The target was a lysozyme inhibitor LprI family protein from Xanthomonas, possibly a single domain of it. Its site was a mostly helical surface with adjoining loops, and the binder was a 119-residue nanobody.

Target sequence: MPALSVLLQGRFEGMPGEGAYNGDYVACQKQARGAIEHAACVSQEETVQDRRLNKAYKQLLTSLKADGRAKLVDAQRAWLLSRTKDGNLEAVIYGDSQPENIESAEAAMLRLSARADQLEKYLALIN

Starting nanobody: EVQLVESGGGVVQPGGSLRLSCAASGSSISGYTAAWYRQAPGKQRELVALISVGGRTFSADSVKGRFTISRVNAKDTVYLQMNSLRPEDTALYYCYMYRSTGGGPKEYWGQGTLVTVSS

Predicted structure:
Amino acid sequence: MPALSVLLQGRFEGMPGEGAYNGDYVACQKQARGAIEHAACVSQEETVQDRRLNKAYKQLLTSLKADGRAKLVDAQRAWLLSRTKDGNLEAVIYGDSQPENIESAEAAMLRLSARADQLEKYLALIN
Amino acid sequence: EVQLVESGGGVVQPGGSLRLSCAASGSSISGYTAAWYRQAPGKQRELVALISVGGRTFSADSVKGRFTISRVNAKDTVYLQMNSLRPEDTALYYCYMYRSTGGGPKEYWGQGTLVTVSS
């Protein structure tokens, strides 16, 4: 497997630095020496992406009118269901006899990142 | 400001079991990555077990199959179940928590609890 997916490299490279966020995931993974340190990198980045997603979602809720809010809530509920079903499928795909599967953990984190990106784009378009 | 207090350390014979607890106060732990580190005399601190926000767990190869991390968010507590203990597991065990915040990353360490496995 490539050292970090090409998608991840593009996602985190070149971002302006503010504290620990800019480029930290890639640097963390380059310094990790074993499986558990790689997993720690994924887990730390997961907390970043979860915060991004929730912040963008809250901002969209307050910025949209009632009709738009209802559509946003509906879309987010559908996304949460899809996230659950993708996780179930990935457990099969990654061989779920391996409860410490880093690729599955990274996939879950990237799903959060992609959704946060999407919601942030929406927020930028309505401002 | 989160405070972490470990308990459950002690002296045990090889092959024995201990359960460490890490009680958090000052905030809910539900948004945190939690981990256990250990430091033996003369050694660097090493990551032993980790549990993510979503509950995924990972353990170092040296303890895999013997140590299990878990969390109960409603109690703001993280546990380390240690089975089949060996003399090389003797160390000071630290609870650690991490999350990203709007003001930057926050990390918290406990004071440590001593585990001694006498040969």

Numbering was sequential along each chain, not by an antibody scheme. The starting nanobody covered target residues from Ile36 to Val48 and from Glu100 to Ala105. All structures and outcomes were computed, and none was tested experimentally. Each step mutated the template, the best nanobody so far, and was compared with it.

## Step 1: position 98

Tryptophan was put in place of CDR3 Tyr98, which packed against target Gln44. The variant was far inferior by the score. No reliable binding mode emerged, possibly because the larger ring did not fit.

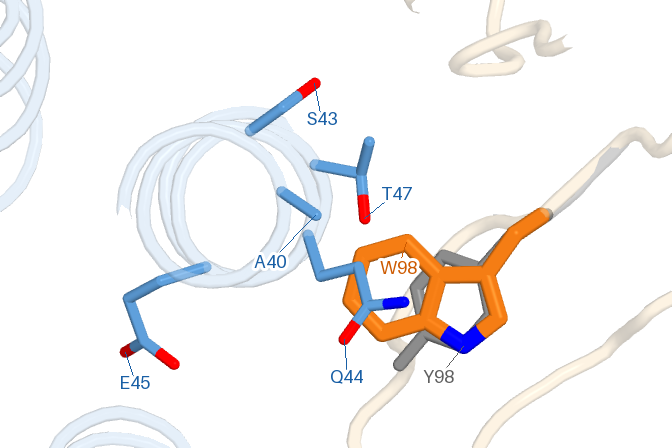
Tryptophan in place of Tyr98 near Gln44 and Thr47, with the old side chain gray, the new one orange and target residues blue. The close-ups each come from a single predicted structure, whose polar contacts are dashed; only those that persist from model to model count as bonds in the text.

## Step 2: positions 98 and 100

Asparagine was put in place of Tyr98, and leucine in place of Ser100, which touched target Val48 and hydrogen-bonded through its backbone to Thr47. By the score, the pair was far inferior. The nanobody could not be placed confidently, and either the lost ring or the added bulk may have been responsible.

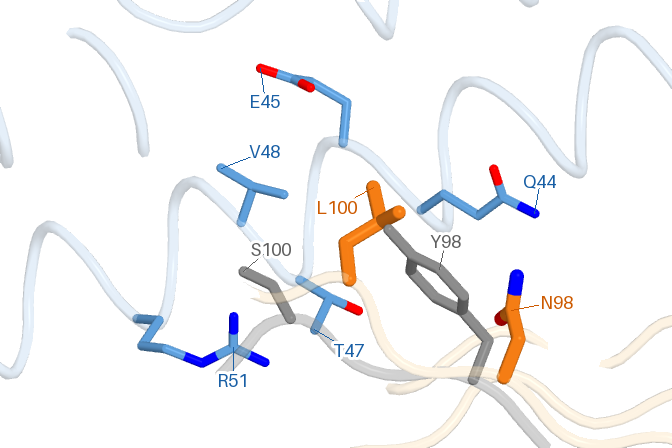
Asparagine in place of Tyr98 and leucine in place of Ser100, near target Gln44, Thr47 and Val48.

## Step 3: position 101

Serine was tried in place of CDR3 Thr101, which grazed target Arg51. This was inferior by the score. Serine grazed the same residue, so the contacts offered no explanation.

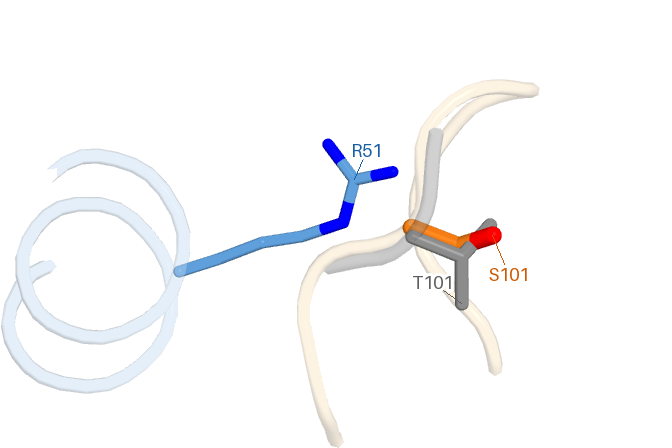
Serine in place of Thr101, near target Arg51.

## Step 4: positions 59 and 102

Arginine went in place of CDR2 Ser59, which hydrogen-bonded to target Glu100, and leucine in place of CDR3 Gly102, which skimmed target Arg51. The result was inferior by the score. The nanobody bound differently in the model, with Leu102 against target Tyr57, Gln76, Arg77 and Leu80, and the Glu100 bonds from position 59 gone. Neither mutation could be blamed individually.

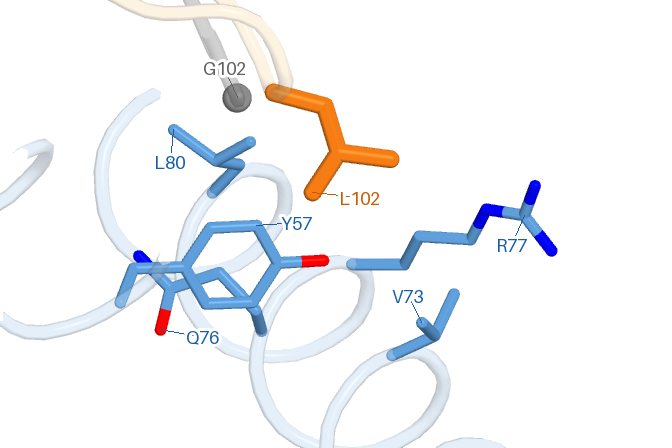
Leucine in place of Gly102, near target Tyr57, Gln76, Arg77 and Leu80.

## Step 5: position 58

Threonine was put in place of CDR2 Phe58, which rested on target Ala39, Glu100 and Ile102. The score rated it far inferior. No dependable complex was predicted, suggesting that this largely nonpolar patch needed the ring's broad surface.

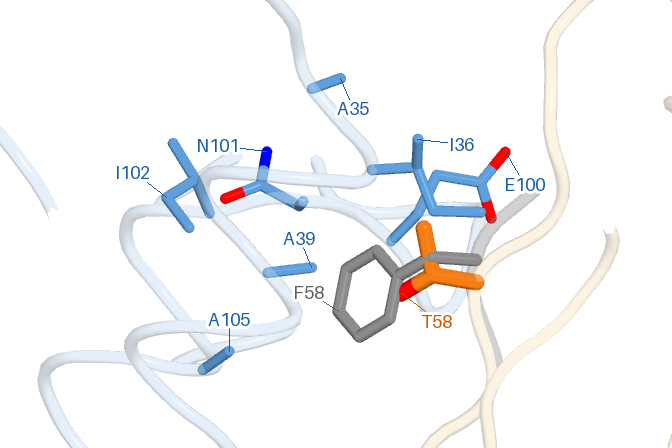
Threonine in place of Phe58, near target Ala39, Glu100 and Ile102.

## Step 6: positions 33 and 53

Histidine went in place of CDR1 Thr33, which hydrogen-bonded to target Ser43, and leucine in place of CDR2 Val53, which lightly touched target Ser43 and Thr47. Together they were far inferior by the score. The binding mode became uncertain, perhaps through crowding or lost hydrogen bonds.

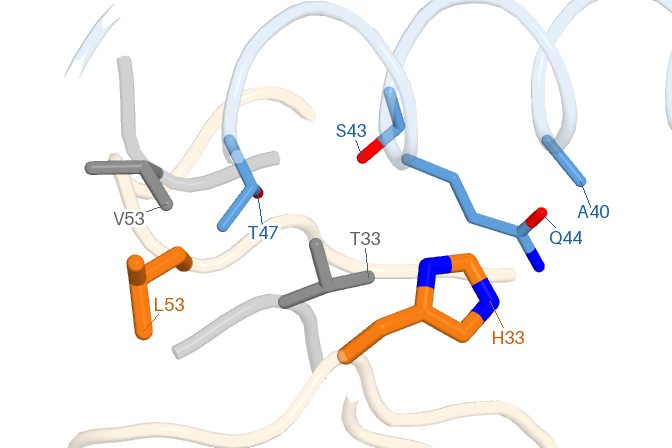
Histidine in place of Thr33 and leucine in place of Val53, near target Ser43 and Thr47.

## Step 7: position 102

Aspartate was put in place of Gly102, at the fringe of target Arg51. It was superior by the score and became the template. Asp102 formed salt bridges with target Arg51 and Lys55, and this charge pairing probably explained the gain. Elsewhere, binder Ser59 traded its bonds to target Glu100 for one to Gln98.

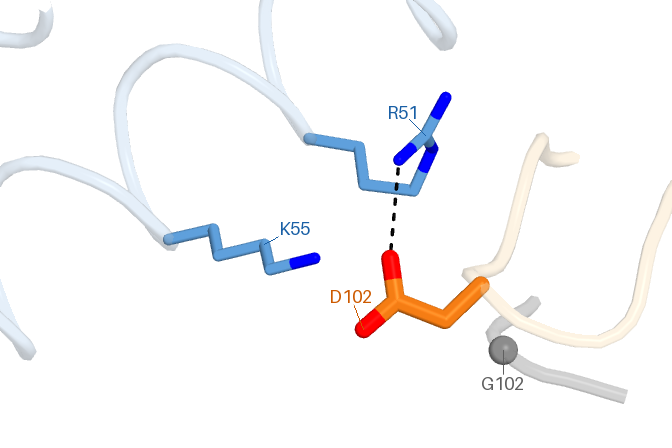
Aspartate in place of Gly102, near target Arg51 and Lys55.

## Step 8: positions 54 and 98

Serine went in place of CDR2 Gly54, which grazed target Glu46, and phenylalanine in place of Tyr98, which by now touched target Tyr21 and Gln44 and hydrogen-bonded to the Tyr21 backbone. The pair proved superior by the score, and both were carried forward.

The nanobody shifted, and its Ser54 and Ser52 both hydrogen-bonded to target Glu46. Phe98 gave up the hydroxyl's bond but extended its packing to target Thr47 and Val48. Either the new bonds or the wider packing could have supplied the gain.

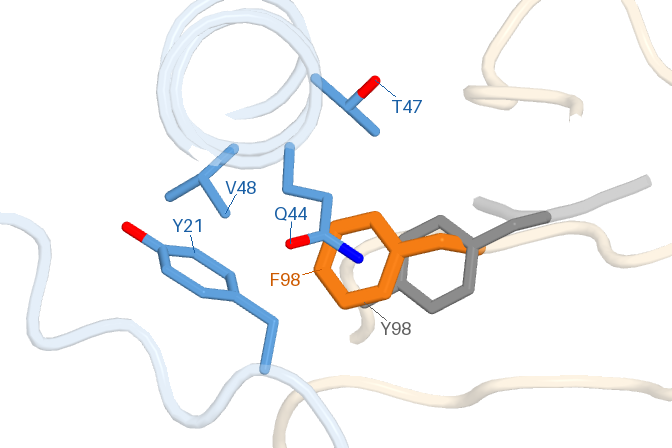
Phenylalanine in place of Tyr98, near target Tyr21, Gln44, Thr47 and Val48.

## Step 9: position 54

Glutamine was tried in place of Ser54, a hydrogen-bond donor to target Glu46. By the score it was inferior. The nanobody moved, and positions 52 and 54 both lost their Glu46 bonds. Glutamine was probably too long to donate from the same spot.

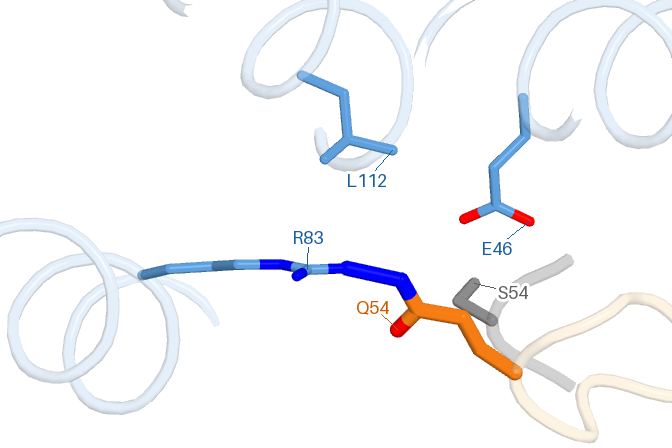
Glutamine in place of Ser54, near target Glu46 and Arg83.

## Step 10: position 53

Isoleucine was put in place of Val53, which now packed against target Glu46. The two were about equal by the score, and valine stayed. Ile53 also reached target Thr47 and Asp50, but lost hydrogen bonds from binder Thr33 and Ser52 may have offset this.

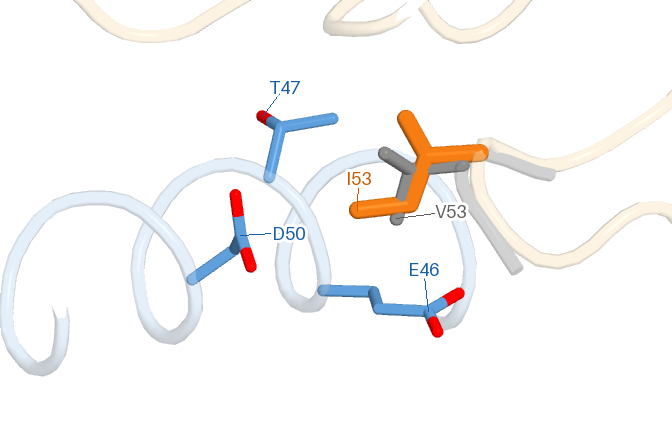
Isoleucine in place of Val53, near target Glu46, Thr47 and Asp50.

## Step 11: position 100

Tyrosine went in place of Ser100, which lay against target Val48 and Arg51 and bonded to Arg51 through its backbone. This variant was far inferior by the score. It had no credible placement, suggesting that there was little room for a ring.

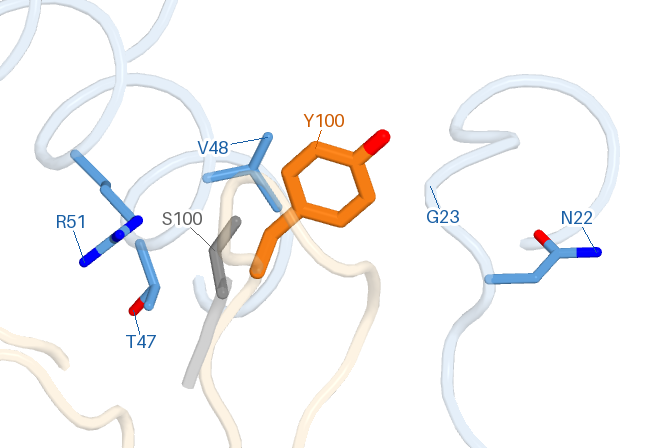
Tyrosine in place of Ser100, near target Val48 and Arg51.

## Step 12: positions 52 and 98

Leucine went in place of Ser52, which bonded to target Glu46, and tyrosine in place of Phe98, which packed against target Tyr21, Gln44, Thr47 and Val48. The score placed the pair far below the template. The binding mode changed, with Leu52 on target Ala105 and Tyr98 on Glu46 and Thr47. Because earlier templates had accommodated Tyr98, leucine was the likelier cause, although it was not tested alone.

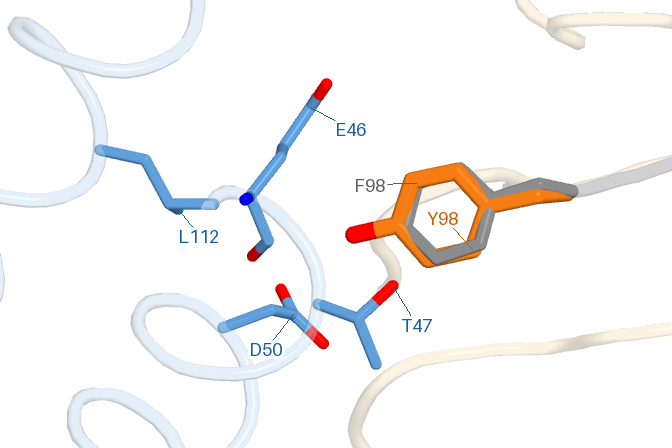
Tyrosine in place of Phe98, near target Glu46 and Thr47.

## Step 13: position 54

Isoleucine was put in place of Ser54, the partner of target Glu46. It was far inferior by the score. Ile54 only brushed Glu46, and the shifted nanobody lost packing on target Ile36 and Val48. A branched hydrocarbon, unable to hydrogen-bond, probably suited the carboxylate poorly.

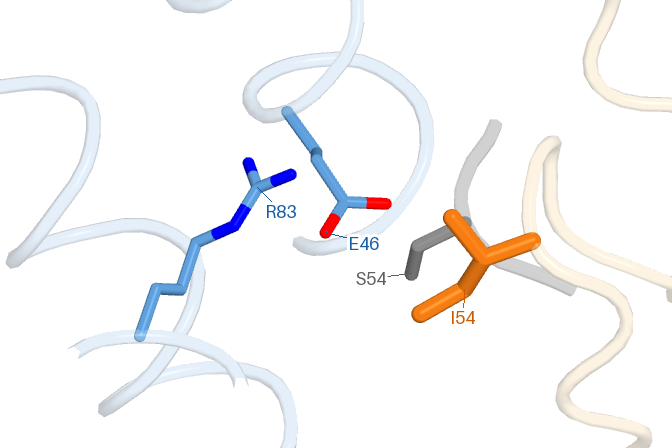
Isoleucine in place of Ser54, near target Glu46 and Arg83.

## Step 14: position 54

Lysine was tried in place of Ser54 and its hydrogen bond to target Glu46. The outcome was inferior by the score. Instead of pairing with Glu46, Lys54 lay near target Arg83, and the shift also brought binder Arg99 near target Arg51. Repulsion and the loss of both serine bonds to Glu46 were plausible causes.

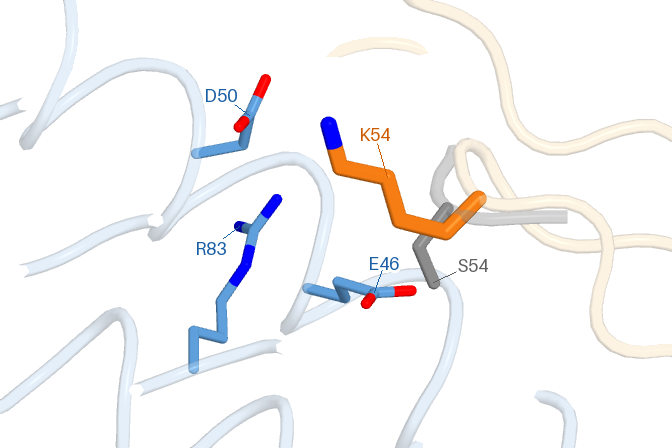
Lysine in place of Ser54, near target Glu46 and Arg83.

## Step 15: position 99

Glutamate went in place of CDR3 Arg99, which made marginal contact with target Thr47. Superior by the score, this variant became the template. Glu99 remained marginal, and binder Thr33 gained packing on target Gln44. Direct contacts explained little, but a negative charge may have better suited the nearby target Arg51.

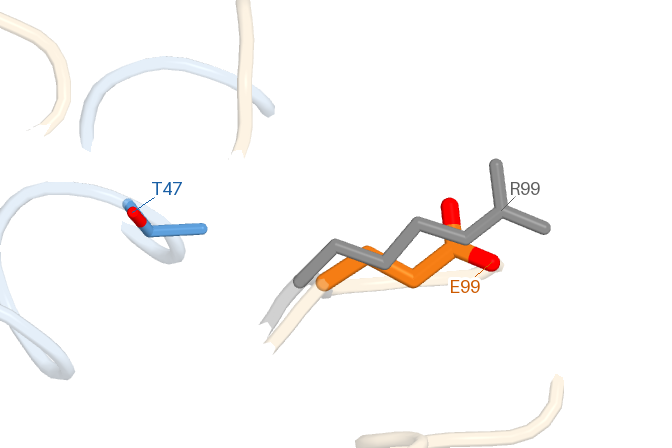
Glutamate in place of Arg99, near target Thr47.

## Step 16: position 32

Valine was put in place of CDR1 Tyr32, which grazed target Thr47. The score was essentially unchanged, and tyrosine was retained. Valine made the same faint contact, suggesting that this side chain contributed little to the interface.

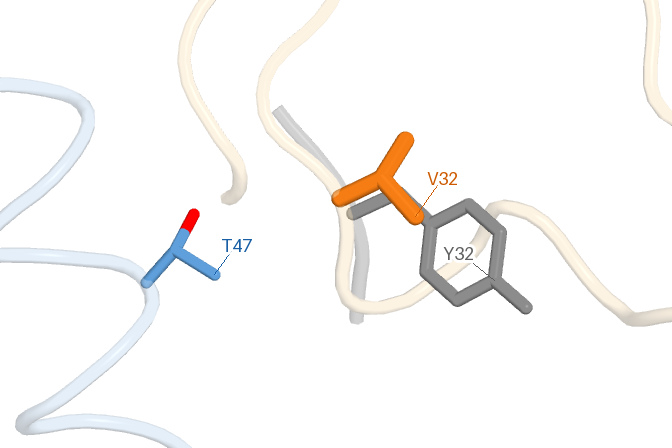
Valine in place of Tyr32, near target Thr47.

## Step 17: position 105

Valine was tried in place of CDR3 Pro105, which packed against target Asn22. The variant was comparable by the score, and the template stood. Val105 kept that contact, so either compact nonpolar residue seemed adequate.

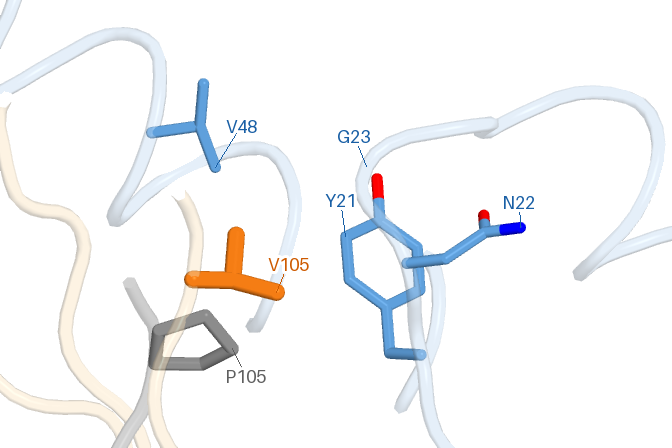
Valine in place of Pro105, near target Tyr21 and Asn22.

## Final design and target preferences

The best design came from step 15 and carried Ser54, Phe98, Glu99 and Asp102. It was far superior to the start by the score, with a confidently predicted interface.

Final nanobody: EVQLVESGGGVVQPGGSLRLSCAASGSSISGYTAAWYRQAPGKQRELVALISVSGRTFSADSVKGRFTISRVNAKDTVYLQMNSLRPEDTALYYCYMFESTDGGPKEYWGQGTLVTVSS

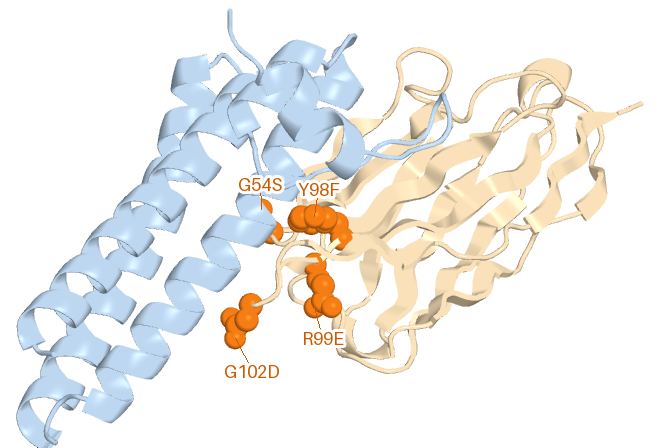
The final complex, with the target pale blue, the binder pale orange and side chains differing from the start as orange spheres.

The predictions favored two aromatic anchors on the binder: Phe58 over target Ala39 and Ile102, and Phe98 against target Tyr21, Gln44, Thr47 and Val48. They favored small hydroxyl residues at binder positions 52 and 54 to bond with target Glu46, and acidic residues at 99 and 102, the latter pairing with target Arg51 and Lys55. Binder Thr33 bonded to target Ser43 and Thr47, while binder Ser59 and Lys64 engaged target Glu100. Binder positions 32, 53 and 105 tolerated the nonpolar alternatives tried.

The predictions disfavored shrinking Phe58, enlarging position 98 to tryptophan, adding bulk at 100, replacing Thr101 with serine, and placing long, branched or positive side chains at 54.